The starting design was a 126-residue nanobody (VHH) modelled against a Pseudomonadota enzyme, UDP-4-amino-4,6-dideoxy-N-acetyl-beta-L-altrosamine N-acetyltransferase. All outcomes were predictions drawn from computed structures of the complex, and nothing was measured.

Target sequence: MKQRVIKFRPLEESDLEEILTWRNSPDVRKNMYTSHEISLDEHKSWFSSMSKDRSKEYFLAELNGEPAGVVGFTDINRIPGIASWAFYASPNAVRGTGSLMEYRALEHAFTELDLHKLCCEVLGFNQPVVKLHSKFGFKVEGTHRDAFFNGTEYHDVVHLGIFSHEWKGIRNLMKDKLRVYEENE

Starting nanobody: QVQLVESGGGPVEAGGSLRLSCAASGRPLSRAIMAWFRQAPGKEREFLSVLWLYNNYTSIADSVKGRFTMSRDPAKITVYLQMNGLKPEDTAVYYCAADGSYFNSGYPDPDRYDDWGQGTQVTVSS

A model of the two together, with the target as the first chain:
Amino acid sequence: MKQRVIKFRPLEESDLEEILTWRNSPDVRKNMYTSHEISLDEHKSWFSSMSKDRSKEYFLAELNGEPAGVVGFTDINRIPGIASWAFYASPNAVRGTGSLMEYRALEHAFTELDLHKLCCEVLGFNQPVVKLHSKFGFKVEGTHRDAFFNGTEYHDVVHLGIFSHEWKGIRNLMKDKLRVYEENE
Amino acid sequence: QVQLVESGGGPVEAGGSLRLSCAASGRPLSRAIMAWFRQAPGKEREFLSVLWLYNNYTSIADSVKGRFTMSRDPAKITVYLQMNGLKPEDTAVYYCAADGSYFNSGYPDPDRYDDWGQGTQVTVSS
């Protein structure tokens, strides 16, 4: 049985050039709200702003010690215990990396951040990601029609959410299905 | 409220070593980050190192990388700063800081920390 260790660490300034190449790749960029390639200066400015924002946590996801993707938690509001999240995998990541990152993100949200609810938004044409979230127990809460304009076409935005108690009800099954090894030492 | 107490400072000759300790007490810190800063006379507080208690993630400032090491006692909420190859430029008051809420990339900013110790003086003679 092959063990998979998925860990998060804070993004650091030294990561920015590598992850920018991931973010600007066609496969990642097409699914994001920003329509232009991001310059290194823009990325550094984002990092500086994000680092000062207590409502945001961004991580480098590592699979067996190798960089695998970026996971961000945003709009973290600790009083109601609600936040949003988004992610992208490295275009070079092995098959299944997105599922491992989502498992770890839900664990972070509900066991480290101690949230009540985790939310996300997905562009309506990105049905593979909607299906991925649904597999992990996210439920579609609504579709905002034509809520995104890419400069040429309007697209729907799908809103999803999951509660802490819903994740706790399936987390062990998902851990076994994904063969996740947790190093909680 | 968390109380932080630094110890282990004092005079040392250039090239020498010191090990600083920071003991935490009060409420539980299982998800806390703990950091070391220093402040030389007439200068702003300088980030040295951070340790994220729940997964033992550490980061060391470039200015002291290779000479300083941060660690923790797994049995209690105590962190250490091992300082080797000390130089007169390392003379400063050394502070321990903690933040119990959450962790992000802003850990080098002293304004992110809610709790601070009183500091311990390190004086490196030539």

Residues were numbered sequentially along each chain, without an antibody numbering scheme. The nanobody's CDR1 reached a target helix at Glu112, while CDR2 lay across target Arg9, Pro10, Phe59 and His108. CDR3 spread over target Phe47, Ser51, Arg54, Glu57 and Arg78, often hydrogen-bonding through backbone atoms. Each candidate carried substitutions in the nanobody and was compared with its parent, the best design up to that point.

## Candidate 1: position 104

The substitution p.Asn104Asp altered a CDR3 residue that packed against target Glu57 and hydrogen-bonded to the backbone of target Lys56. It was predicted to be deleterious, and no reliable pose emerged. A negative charge beside Glu57 was a plausible cause.

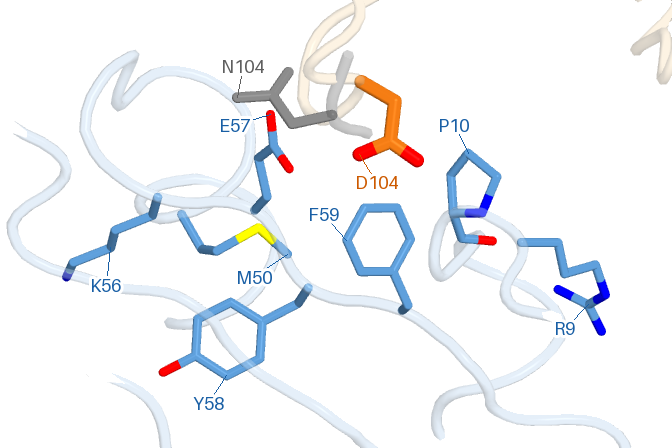
p.Asn104Asp overlaid on the parent's pose near target Lys56 and Glu57, with the old side chain gray, the new one orange and target residues blue. Each close-up shows one of several predicted models, with close polar atoms joined by dashes; only those that persist from model to model count as bonds in the text.

## Candidate 2: positions 59 and 113

In p.Ser59Gly + p.Tyr113Lys, both original residues were peripheral: Ser59 of CDR2 grazed target Glu12, and Tyr113 of CDR3 grazed target Arg54. The candidate ranked lower and could not be placed with confidence. Such faint contacts did not explain the loss.

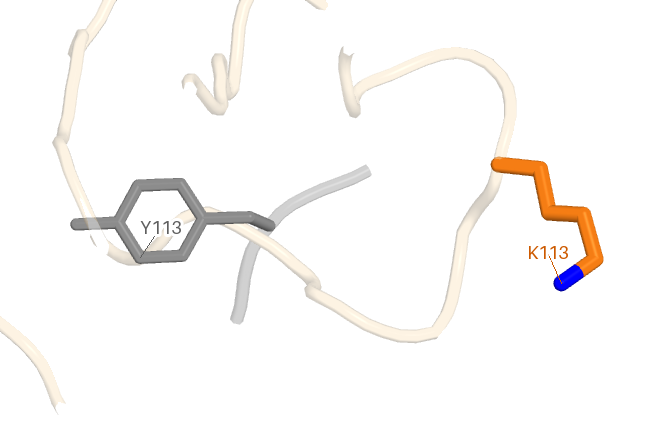
p.Tyr113Lys overlaid on the parent's pose, with no target residue near enough to draw.

## Candidate 3: positions 31 and 112

The pair p.Arg31Lys + p.Arg112Asn replaced two arginines. In CDR1, Arg31 hydrogen-bonded to the backbone of target Thr111 and Glu112. In CDR3, Arg112 bonded to the backbone of target Ser51 and lay against target Arg54 despite their like charges. A weaker binder was expected, and its position was uncertain. Either shorter side chain may have lacked arginine's reach and multiple hydrogen-bond donors.

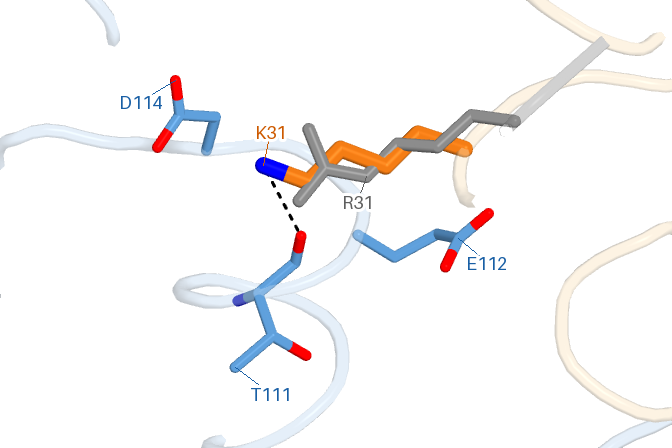
p.Arg31Lys beside target Thr111, Glu112 and Asp114.

## Candidate 4: positions 102 and 106

Within CDR3, p.Tyr102Trp + p.Gly106Phe enlarged a tyrosine resting on target Arg54 and a glycine just touching target Ser51. This candidate ranked below the parent, with no dependable pose. Crowding or a disturbed loop conformation could have been responsible.

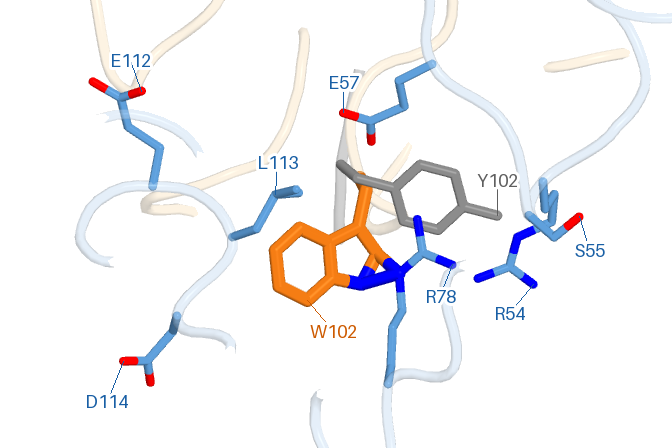
p.Tyr102Trp near target Arg54, Glu57 and Arg78.

## Candidate 5: positions 57 and 101

Next came p.Tyr57Trp + p.Ser101Tyr. Tyr57 of CDR2 packed on target Arg9 and Pro10 and hydrogen-bonded to target Glu12, while Ser101 of CDR3 bonded through its backbone to target Arg78. The combination was predicted to be beneficial and became the parent.

Trp57 kept the packing without the hydrogen bond, and Tyr101 lay against target Arg54. The pose shifted, bringing nanobody Arg31 into a salt bridge with target Glu57, though also near the like charge of target Arg78. Broad aromatic faces suit arginine and proline neighbours, but neither substitution could be credited alone.

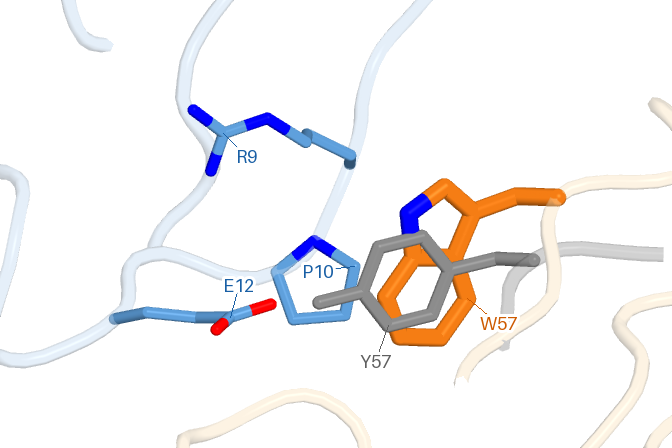
p.Tyr57Trp with target Arg9, Pro10 and Glu12.

## Candidate 6: positions 103 and 105

In CDR3, p.Phe103Arg + p.Ser105Ala replaced a ring packed on target Glu57 and Phe59, and a serine that touched target Phe47 and hydrogen-bonded to target Ser51. The candidate ranked far lower, and the complex could not be modelled confidently. Loss of the ring, the hydroxyl or both may have unsettled the loop.

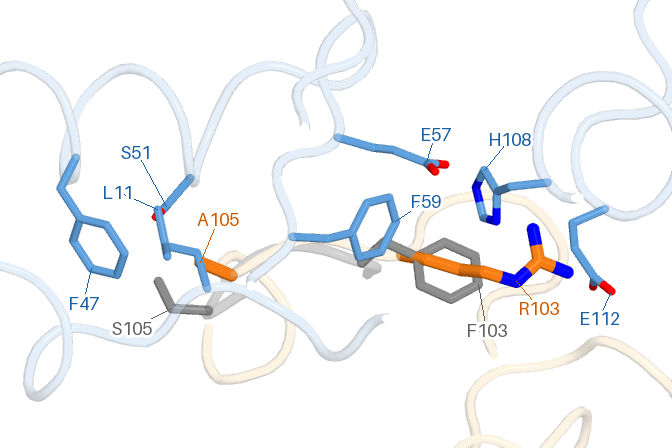
p.Phe103Arg + p.Ser105Ala among target Phe47, Ser51, Glu57 and Phe59.

## Candidate 7: position 31

The single substitution p.Arg31Ile affected the CDR1 arginine now paired with target Glu57 and close to target Arg78. A much weaker binder was expected, with no trustworthy pose. Isoleucine cannot form a salt bridge, which apparently mattered more than relief from the nearby positive charge.

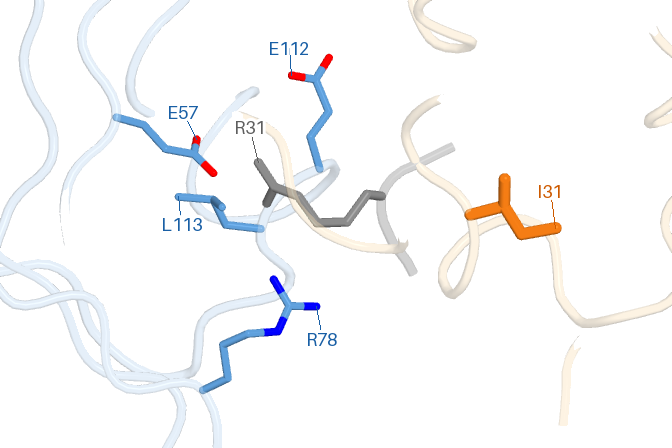
p.Arg31Ile overlaid on the parent's pose near target Glu57 and Arg78.

## Candidate 8: positions 54 and 103

With p.Tyr54Phe + p.Phe103Gln, the CDR2 tyrosine against target Glu112 lost its hydroxyl, and the CDR3 ring against target Glu57 and Phe59 became an amide. The predicted effect was deleterious and the pose unresolved. Losing the ring was the larger chemical change and the likelier cause.

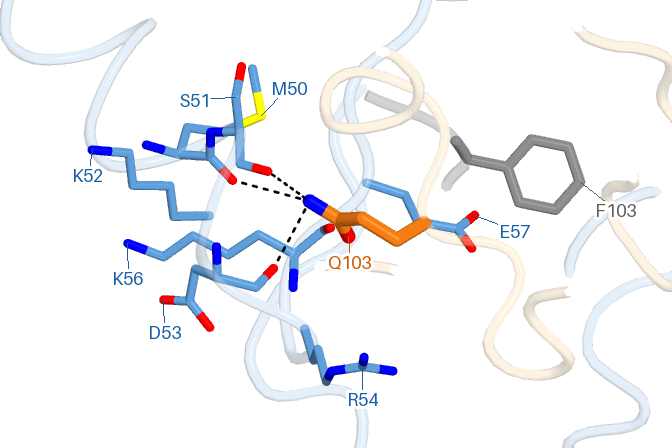
p.Phe103Gln near target Arg54, Lys56 and Glu57.

## Candidate 9: position 103

Here p.Phe103Arg alone replaced the ring packed on target Glu57 and Phe59. It ranked far below the parent and gave no reliable placement, so this substitution sufficed for a loss like that of candidate 6. A flexible cation probably suited neither the hydrophobic Phe59 nor the nearby target arginines.

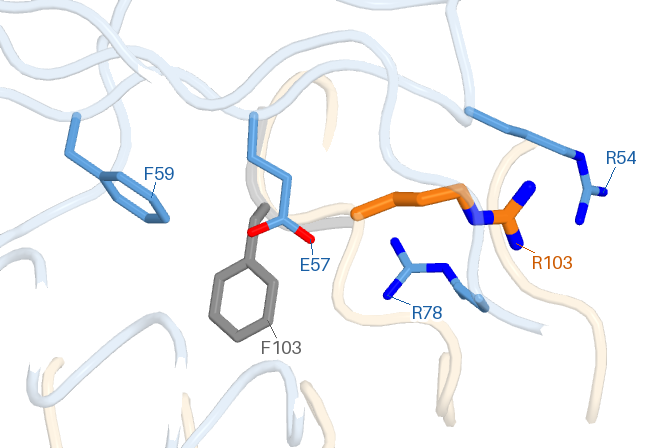
p.Phe103Arg among target Arg54, Glu57, Phe59 and Arg78.

## Candidate 10: position 57

In CDR2, p.Trp57Asp exchanged the indole lying on target Arg9 and Pro10 for a small acid. It was predicted to be strongly deleterious, leaving the pose in doubt. Any attraction to Arg9 seemingly failed to replace the packing that tyrosine and tryptophan had both supplied.

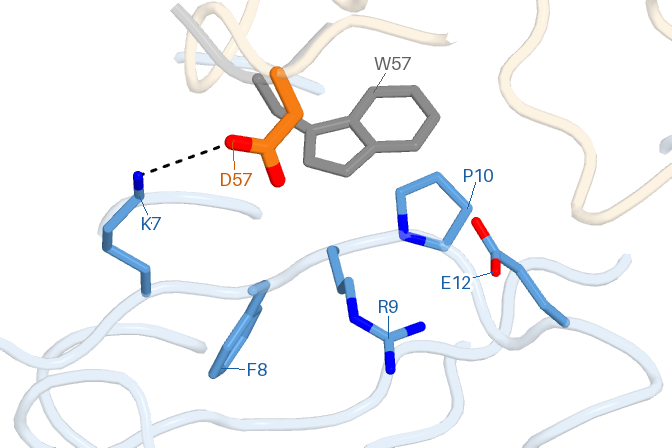
p.Trp57Asp beside target Arg9, Pro10 and Glu12.

## Candidate 11: positions 101 and 107

Two CDR3 tyrosines changed in p.Tyr101Phe + p.Tyr107Trp: Tyr101 rested on target Arg54, and Tyr107 hydrogen-bonded to target Glu12. The pair ranked much lower, without a credible pose. Both hydroxyls were gone and position 107 was bulkier, but these effects could not be separated.

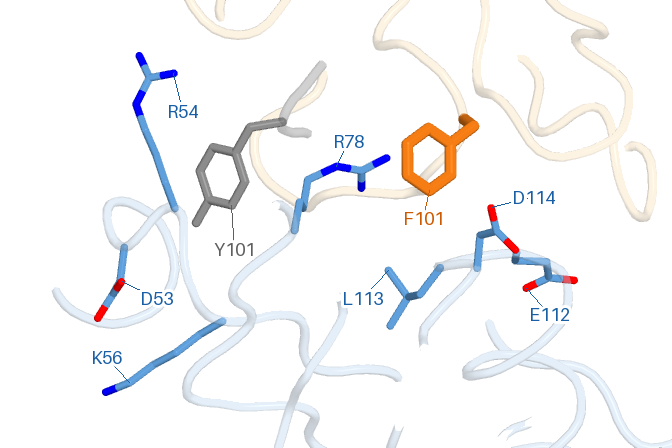
p.Tyr101Phe overlaid on the parent's pose near target Arg54, Arg78 and Leu113.

## Candidate 12: positions 54 and 104

In p.Tyr54Phe + p.Asn104Gly, the outgoing CDR2 tyrosine packed on target Glu112 and the CDR3 asparagine on target Ser51. The candidate was expected to be a stronger binder, and both substitutions were carried forward.

Phe54 retained the Glu112 contact, while Gly104 only brushed target Pro10. Nanobody Tyr101 moved from target Arg54 to Arg78, and nanobody Phe103 gained packing on target Pro10 and a backbone hydrogen bond to target Glu57. Glycine may have let the loop settle, although its contribution was not isolated. The tolerance of Phe54 pointed further to Gln103 as the problem in candidate 8.

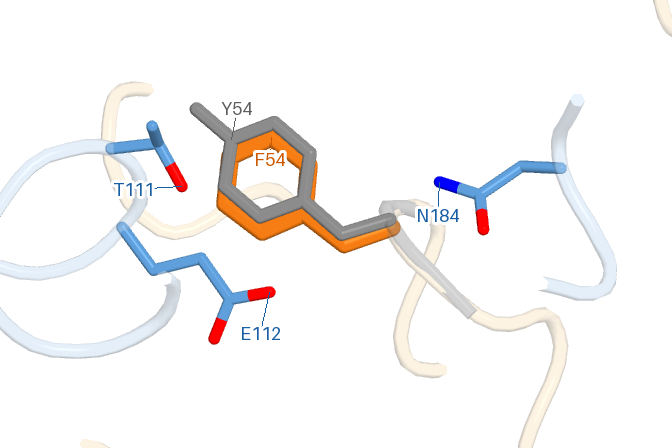
p.Tyr54Phe beside target Thr111 and Glu112.

## Candidate 13: position 55

The CDR2 substitution p.Asn55Leu replaced an asparagine hydrogen-bonded to the backbone of target Phe8. It ranked far higher and gave the next parent.

Leu55 packed against target Phe8, Pro10 and Phe59, suggesting that covering this hydrophobic patch was worth more than the hydrogen bond. Nanobody Trp52 traded target Phe8 and His108 for Pro10, which nanobody Phe103 left. In CDR3, Tyr102 gained packing on target Ile76 and a hydrogen bond to the backbone of target Arg78.

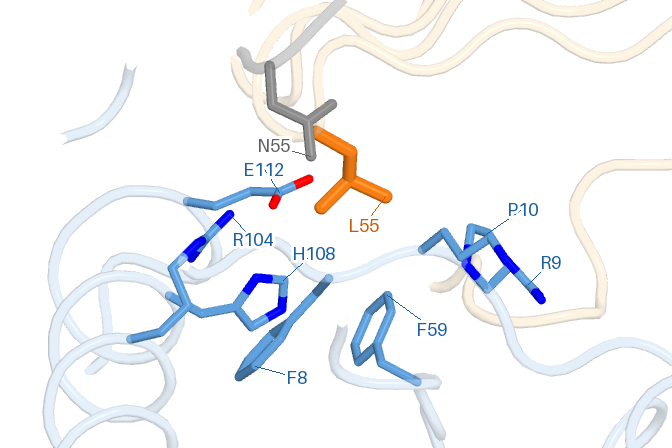
p.Asn55Leu with target Phe8, Pro10 and Phe59.

## Candidate 14: positions 103 and 112

In CDR3, p.Phe103Arg + p.Arg112Tyr changed Phe103, whose backbone bonded to target Glu57, and Arg112, which lay on target Arg54 and bonded to the backbone of target Ser51 and Lys52. The prediction was strongly deleterious, with no settled pose. Arg103 had already been costly alone, so the effect of Tyr112 remained unknown.

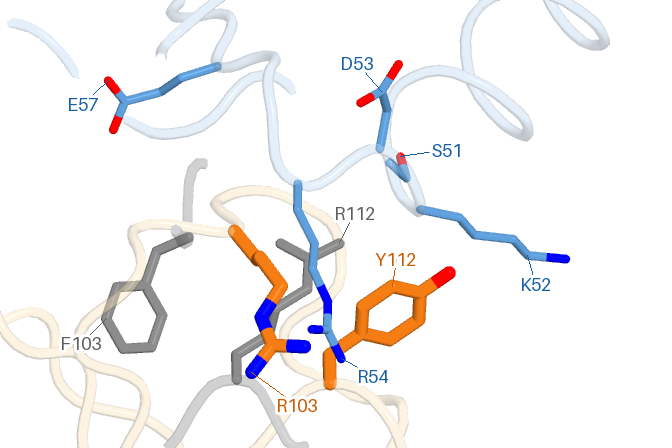
p.Phe103Arg + p.Arg112Tyr near target Ser51, Lys52, Arg54 and Glu57.

## Candidate 15: positions 30 and 105

The pair p.Ser30His + p.Ser105Ala altered a CDR1 serine skimming target Glu112 and a CDR3 serine that packed on target Phe47 and Ser51 and hydrogen-bonded to the backbone of target Leu11. A far weaker binder was expected.

His30 remained marginal, and Ala105 kept only the Phe47 contact. The pose shifted, separating nanobody Leu55 from target Pro10 and Phe59 and breaking a bond between nanobody Tyr101 and the backbone of target Leu113. The Ser105 hydroxyl may have anchored the loop, though His30 could have contributed to the loss.

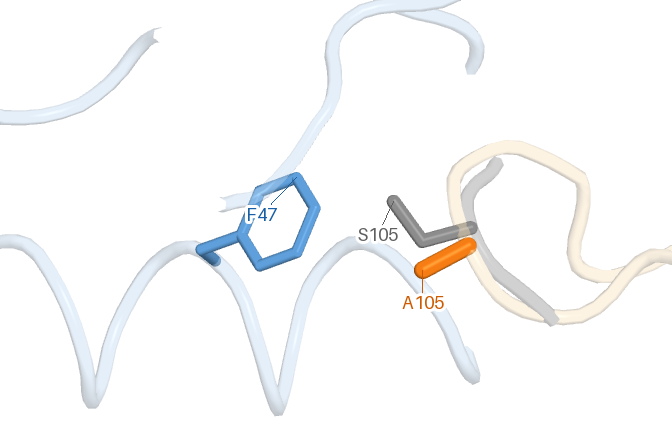
p.Ser105Ala beside target Phe47, with the parent overlaid on the new pose.

## Candidate 16: positions 103 and 105

On the current parent, p.Phe103Arg + p.Ser105Ala again altered CDR3, where Phe103 bonded through its backbone to target Glu57 and Ser105 contacted target Leu11, Phe47 and Ser51. The candidate ranked far lower and could not be positioned reliably. The Leu55 packing apparently could not compensate for these changes.

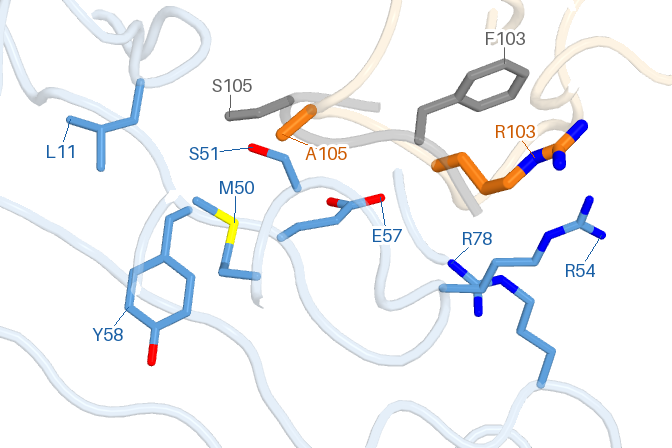
p.Phe103Arg + p.Ser105Ala near target Leu11, Ser51, Arg54 and Glu57.

## The resulting design

Candidate 13 was the best overall, carrying p.Tyr54Phe + p.Asn55Leu + p.Tyr57Trp + p.Ser101Tyr + p.Asn104Gly. It ranked far above the starting design, and its predicted interface was confident.

Final nanobody: QVQLVESGGGPVEAGGSLRLSCAASGRPLSRAIMAWFRQAPGKEREFLSVLWLFLNWTSIADSVKGRFTMSRDPAKITVYLQMNGLKPEDTAVYYCAADGYYFGSGYPDPDRYDDWGQGTQVTVSS

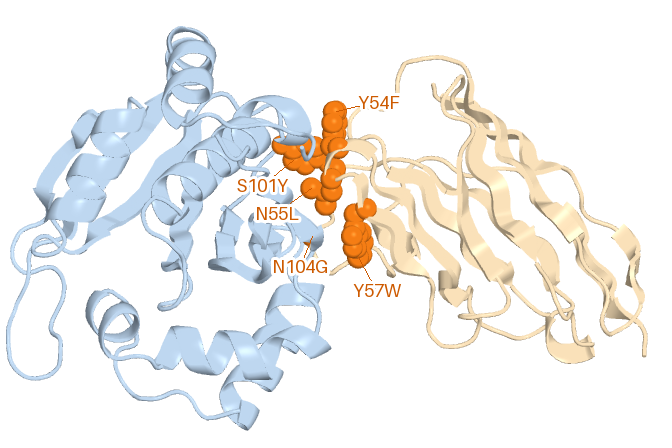
The final complex, with the target pale blue, the nanobody pale orange and side chains that differ from the start as orange spheres.

The predictions favored hydrophobic cover from CDR2, most clearly leucine at 55 on target Phe8, Pro10 and Phe59. Around it, nanobody Trp52 and Trp57 also met target Pro10, and a ring at 54 lay on target Glu112. In CDR1, they favored arginine at 31, paired with target Glu57.

In CDR3, the preferred design placed tyrosines at 101 and 102 across target Arg54, Ile76, Arg78 and Leu113, and another at 107 on target Pro10. It kept phenylalanine at 103, had glycine at 104, and used Ser105 and Arg112 to bond to the target backbone. Apart from position 103, support for these residues came only from paired substitutions.

The clearest things to avoid in the nanobody were isoleucine at 31, arginine at 103, and aspartate at 57 or 104. Removing the hydroxyl at 105 or replacing the arginine at 112 also appeared risky, although neither was tested alone.